# Reshaping a minibinder against a DjlA domain protein

The starting design is a helical minibinder of 64 residues that rests its first and third helices against its target, a co-chaperone DjlA N-terminal domain-containing protein from Nostocales.

Target sequence: MDSDLKKIVYSWIYKERWGFNTVPPTEEIAAYSKALAICAKGNGTLSQAEREWIIGYVATTGGDANLIELLKTYEGNDNLEELASTVEAGKRCLVYDAIAACCADKDFDDSERSKVKLIAETLGISQEIVEQIEDLYHEERKLFEKRMNLLFPDKKPY

Starting binder: GFSDSDEDRIVALPAAKFLQKRTTSPYIKELLKQYEKELEESDDSDVIEDADDEILIIAFAMLI

The binder's first helix lies mainly along the target's stretch from Glu52 to Glu69, while its third covers the target's Lys6, Val9, Tyr10, Trp12 and Ile13. All structures here are computed, and every verdict on binding is a prediction drawn from scoring a modeled interface, with nothing measured.

Each trial mutates the parent, meaning the best binder so far, and its mutations carry forward only if the variant is superior.

## Trial 1

What follows from changing alanine 12 to glycine, isoleucine 28 to threonine and alanine 59 to leucine? Of these, only the binder's Ala59 has a steady contact, with target Thr60.

The combination is expected to hurt badly. No reliable binding arrangement emerges, so contacts cannot explain why. Glycine and threonine may destabilize the binder's helices.

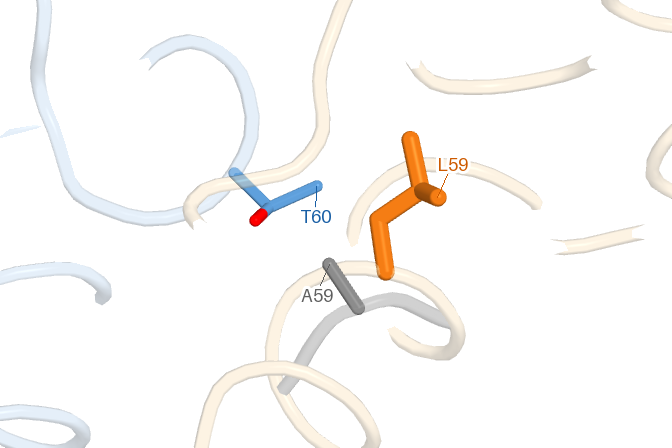
Alanine 59 to leucine, overlaid on the parent's pose near target Thr60, with the old side chain gray, the new one orange and the target blue. Only one of the repeated predictions is pictured each time, with dashes for its possible hydrogen bonds; only those that persist from model to model count as bonds in the text.

## Trial 2

How does alanine 59 to leucine fare alongside aspartate 4 to glutamate and glutamate 54 to asparagine? The alanine touches target Thr60, while neither acidic residue has a steady partner.

This variant is superior by the score and becomes the parent. Binder Leu59 reaches target Val9 and Ile13 as well as Thr60, and the third helix gains contact with target Leu5 while losing hydrogen bonds to Met1. Leucine probably fills nonpolar space that alanine leaves open, although its contribution is not isolated.

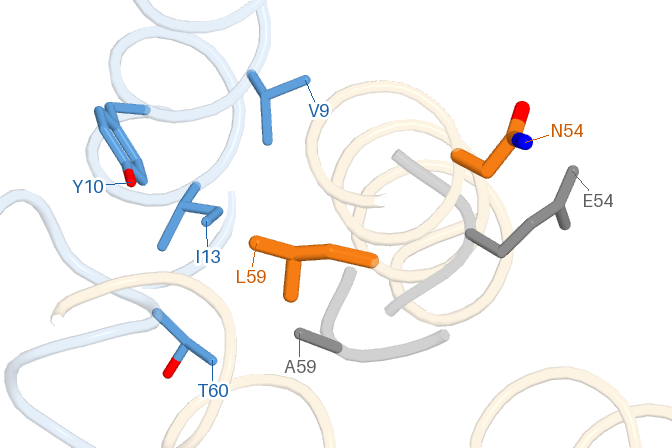
Alanine 59 to leucine and glutamate 54 to asparagine, with target Val9, Tyr10, Ile13 and Thr60.

## Trial 3

What happens on changing glutamate 49 to lysine, aspartate 52 to phenylalanine and leucine 63 to glycine? The glutamate grazes target Met1, the aspartate forms a salt bridge with target Lys6, and the leucine meets target Trp12 and Ile13.

Together these are expected to help, and all three join the parent. Binder Lys49 rests against target Met1 and binder Phe52 against target Lys6, while the glycine only brushes Trp12. Covering the hydrocarbon part of Lys6 with a ring may repay the lost salt bridge.

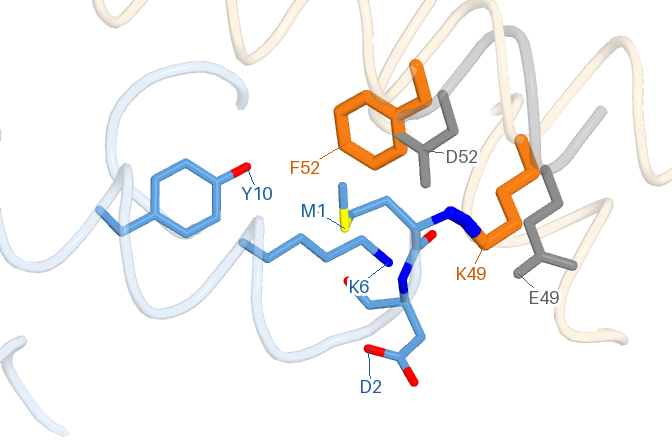
Aspartate 52 to phenylalanine and glutamate 49 to lysine, with target Met1, Asp2, Lys6 and Tyr10.

## Trial 4

Where do proline 14 to glutamine, leucine 59 to glutamine and isoleucine 64 to leucine lead? On the target, the proline touches Ile55, Ala59 and Ile68, the leucine touches Val9, Ile13 and Thr60, and the isoleucine's backbone hydrogen-bonds to Arg17.

By the score, the result is far inferior. Binder Gln59 adds a hydrogen bond to the backbone of target Thr60, but position 14 loses target Ala59 and the Arg17 bond disappears. Placing polar amides against nonpolar surfaces may cost more than the new bond returns.

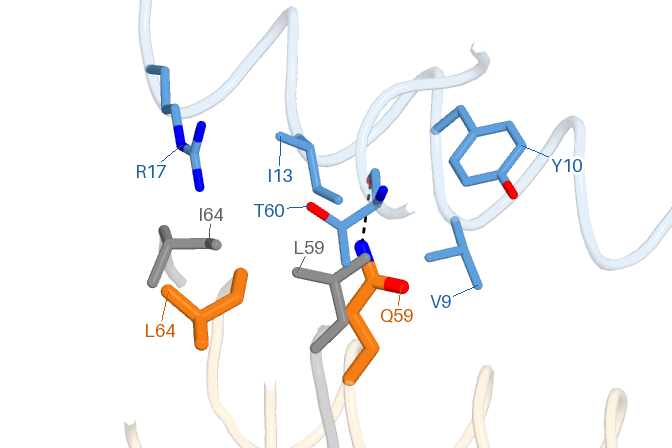
Leucine 59 to glutamine and isoleucine 64 to leucine, with target Val9, Ile13, Arg17 and Thr60.

## Trial 5

What of glutamate 7 to aspartate, proline 14 to valine and leucine 59 to phenylalanine? Their target partners are, respectively, Ala65; Ile55, Ala59 and Ile68; and Val9, Ile13 and Thr60.

These mutations are expected to hurt greatly. The valine keeps proline's partners, but the aspartate sits near target Asp64 and the phenylalanine misses target Val9. Charge repulsion and a poorly fitting ring are both plausible causes.

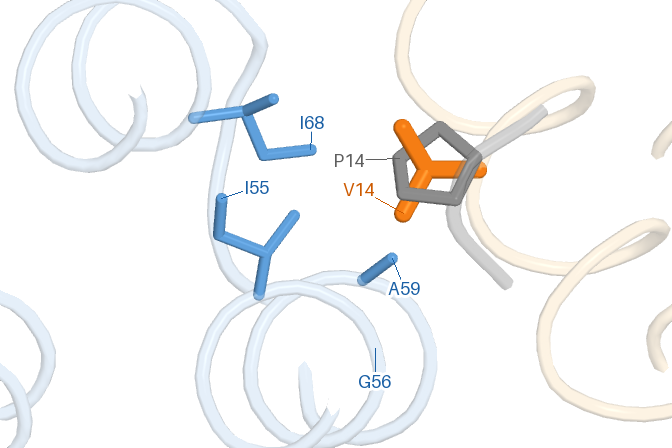
Proline 14 to valine, with target Ile55, Gly56, Ala59 and Ile68.

## Trial 6

How does the design respond to isoleucine 10 to valine, valine 11 to leucine and leucine 19 to valine? On the target, the first touches Ala65, Ile68 and Glu69, the second Ala59, Asp64, Ala65 and Ile68, and the third Thr60.

The score marks it as much inferior. Binder Leu11 loses both target alanines, and binder Val19 has no lasting contact. This face seems to need particular shapes as well as nonpolar character.

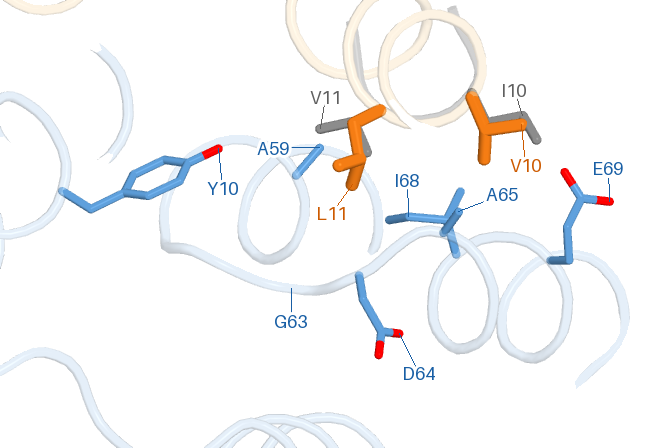
Valine 11 to leucine and isoleucine 10 to valine, with target Ala59, Asp64, Ala65, Ile68 and Glu69.

## Trial 7

What comes of phenylalanine 2 to methionine, phenylalanine 18 to tryptophan and lysine 49 to glutamate? Binder Phe2 covers target Ala65, Asn66 and Glu69, Phe18 covers target Trp53, Gly56 and Tyr57, and Lys49 meets target Met1.

The set is expected to hurt considerably. The methionine retains only Ala65, the tryptophan trades Trp53 for target Thr60, and the glutamate still meets Met1. Lost aromatic packing is a likely contributor.

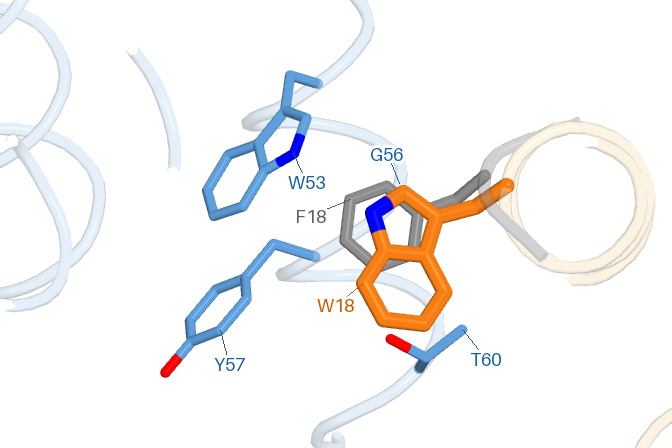
Phenylalanine 18 to tryptophan, with target Trp53, Gly56, Tyr57 and Thr60.

## Trial 8

What is the effect of phenylalanine 18 to leucine, aspartate 53 to glutamate and leucine 56 to isoleucine? The ring lies on target Trp53, Gly56 and Tyr57, the aspartate on target Leu5, and the leucine on target Leu5, Lys6, Val9 and Tyr10.

The variant is far inferior by the score, and its placement is uncertain. Removing a flat ring and moving a side-chain branch may disturb both contacting helices at once.

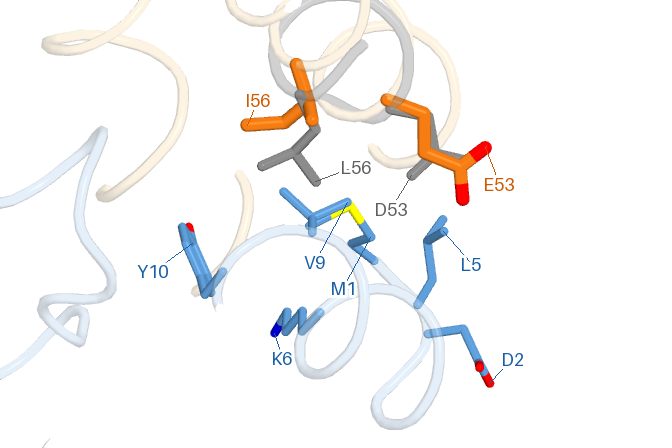
Leucine 56 to isoleucine and aspartate 53 to glutamate, with target Leu5, Lys6, Val9 and Tyr10.

## Trial 9

How do isoleucine 10 to alanine, proline 14 to lysine and phenylalanine 52 to tyrosine perform? The isoleucine and proline share target Ile68, among other partners, and the phenylalanine leans on target Lys6.

They are expected to hurt severely, and the model finds no dependable fit. Alanine probably gives up packing, while lysine brings a charge to a nonpolar patch.

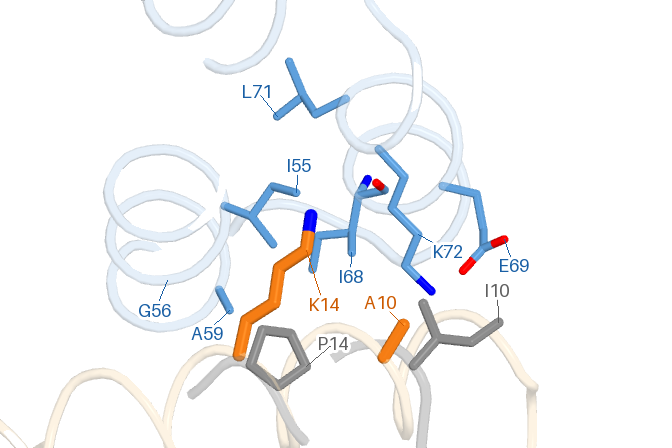
Proline 14 to lysine and isoleucine 10 to alanine, overlaid on the parent's pose near target Ile55, Ala59, Ile68 and Glu69.

## Trial 10

What if the mutations are aspartate 8 to glutamine, isoleucine 10 to phenylalanine and phenylalanine 18 to valine? The aspartate forms a salt bridge with target Lys6, the isoleucine sits by target Ile68, and the ring covers target Gly56 and its neighbors.

This design is greatly inferior by the score, with no trustworthy contacts to inspect. The missing charge pair, crowding at position 10 or reduced coverage at position 18 could each matter.

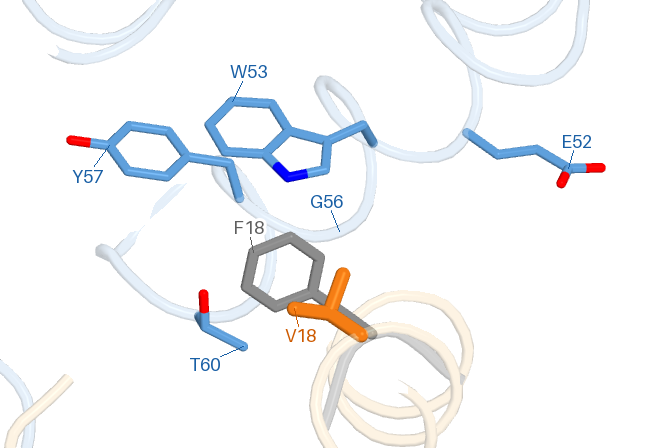
Phenylalanine 18 to valine, overlaid on the parent's pose near target Trp53, Gly56 and Tyr57.

## Trial 11

Which way do glutamate 7 to glycine, phenylalanine 18 to glutamate and leucine 19 to phenylalanine move the design? The original residues touch the target's Ala65, Gly56 patch and Thr60, respectively.

The changes are expected to hurt a great deal, leaving the binder without a convincing position. Glycine may loosen the first helix, and glutamate is probably a poor substitute for a ring between aromatic neighbors.

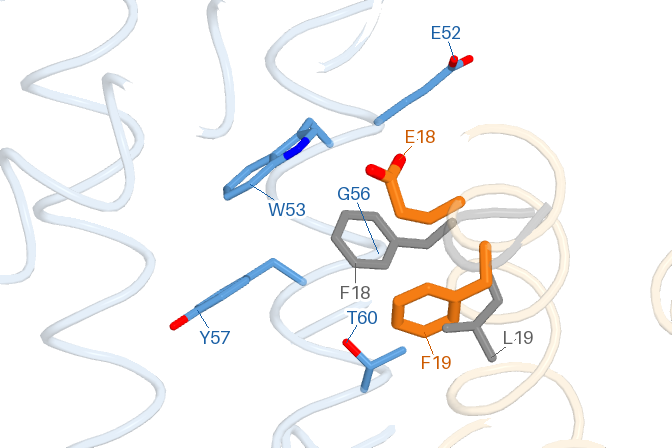
Phenylalanine 18 to glutamate and leucine 19 to phenylalanine, overlaid on the parent's pose near target Trp53, Tyr57 and Thr60.

## Trial 12

What results from phenylalanine 18 to tyrosine, leucine 59 to glutamine and phenylalanine 60 to tyrosine? On the target, these contact the Gly56 patch; Val9, Ile13 and Thr60; and Val9 and Trp12.

Judged by the score, the variant is far inferior. Binder Tyr18 keeps its patch and adds target Thr60. The glutamine hydrogen-bonds to the Thr60 backbone but loses target Ile13, and binder Tyr60 loses target Val9. Added polarity seems ill suited to that greasy surface.

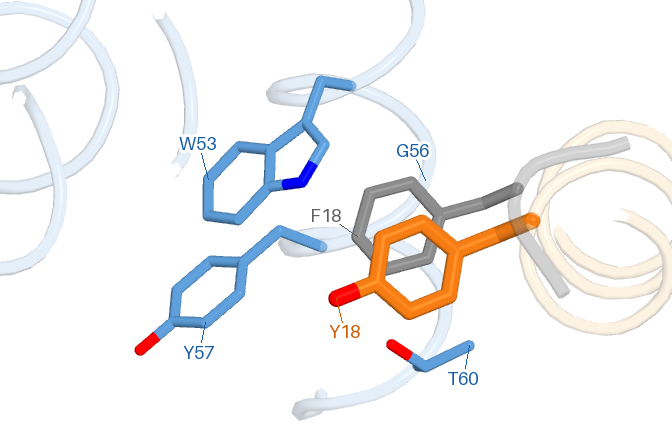
Phenylalanine 18 to tyrosine, with target Trp53, Gly56, Tyr57 and Thr60.

## Trial 13

How do isoleucine 10 to leucine, lysine 49 to glutamate and phenylalanine 52 to methionine compare with the parent? Their target partners are Ala65, Ile68 and Glu69 for the first, Met1 for the second and Lys6 for the third.

The trio is expected to hurt substantially. The methionine keeps Lys6, but the leucine loses Ile68 and the glutamate only skims target Met1 and Asp2. Thinner packing and an acid near Asp2 may be responsible.

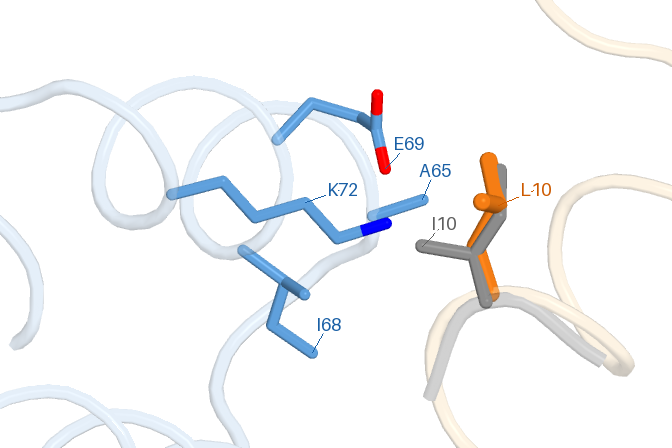
Isoleucine 10 to leucine, with target Ala65, Ile68, Glu69 and Lys72.

## Trial 14

What do alanine 15 to proline, phenylalanine 18 to proline and lysine 49 to glutamate bring? In the parent, these positions meet the target's Ala59, Gly56 patch and Met1.

The resulting binder is much inferior by the score and cannot be placed with confidence. Proline lacks the backbone hydrogen that helical bonding requires, so two more probably distort the first helix.

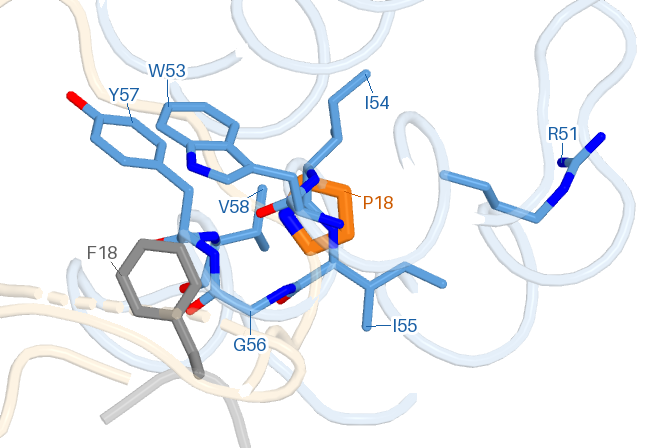
Phenylalanine 18 to proline, overlaid on the parent's pose near target Trp53, Gly56 and Tyr57.

## Trial 15

What about valine 11 to glutamate, proline 14 to lysine and phenylalanine 18 to methionine? The valine and proline both contact target Ala59 and Ile68, while the ring covers the target's Gly56 patch.

This combination is expected to hurt heavily, and no credible complex is predicted. Burying two charged groups against a largely nonpolar surface is a likely penalty.

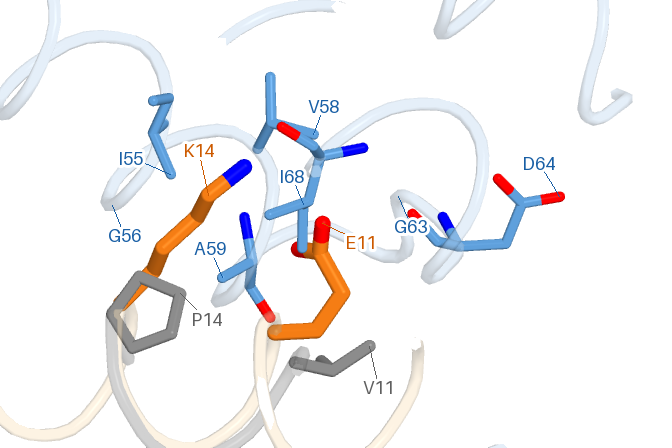
Valine 11 to glutamate and proline 14 to lysine, overlaid on the parent's pose near target Ile55, Ala59, Asp64 and Ile68.

## Trial 16

How do glutamate 7 to threonine, leucine 19 to tyrosine and lysine 49 to arginine turn out? The existing side chains rest on target Ala65, Thr60 and Met1, respectively.

The score rates this variant far inferior. Its arrangement is too uncertain for contacts to give a reason, though tyrosine's bulk or threonine's weaker helix preference may contribute.

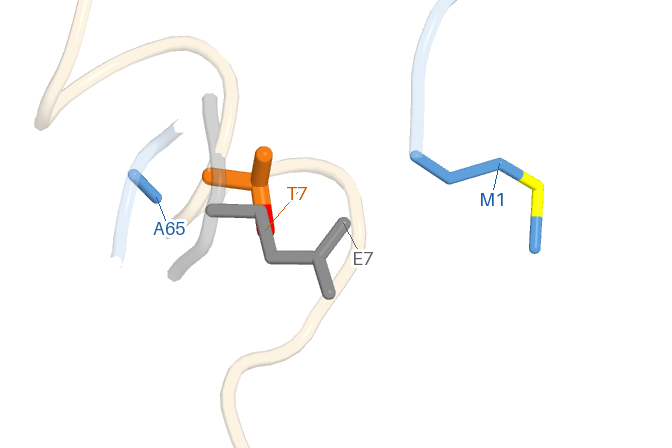
Glutamate 7 to threonine, with target Met1 and Ala65.

## What the target wants

The best design comes from trial 3 and is far superior to the start by the score, with a confidently predicted interface. It carries Glu4, Asn54 and Leu59 from trial 2, plus Lys49, Phe52 and Gly63.

Final binder: GFSESDEDRIVALPAAKFLQKRTTSPYIKELLKQYEKELEESDDSDVIKDAFDNILIILFAMGI

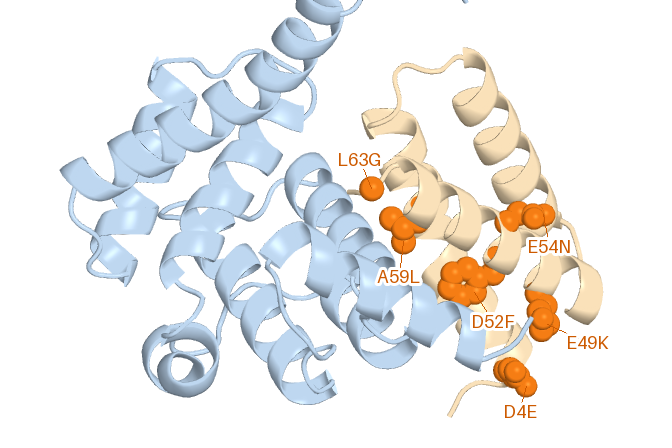
The final complex, with the target pale blue, the binder pale orange and side chains that differ from the start as orange spheres.

Because mutations always come in threes, preferences at single positions are inferences. On the binder's first helix, the predictions favor closely fitting nonpolar residues: Ile10, Val11 and Pro14 around target Ile68, Ala15 on target Ala59, Phe18 over target Trp53, Gly56 and Tyr57, and Leu19 on target Thr60. Binder Asp8 and Lys21 supply salt bridges to target Lys6 and Glu52.

On the third helix, they favor Leu56, Leu59 and Phe60 around target Val9, with Phe52 on target Lys6 and Lys49 by target Met1. They disfavor charged or polar groups on the nonpolar patches, extra prolines or glycines in the first helix, and even modest reshaping of its central side chains.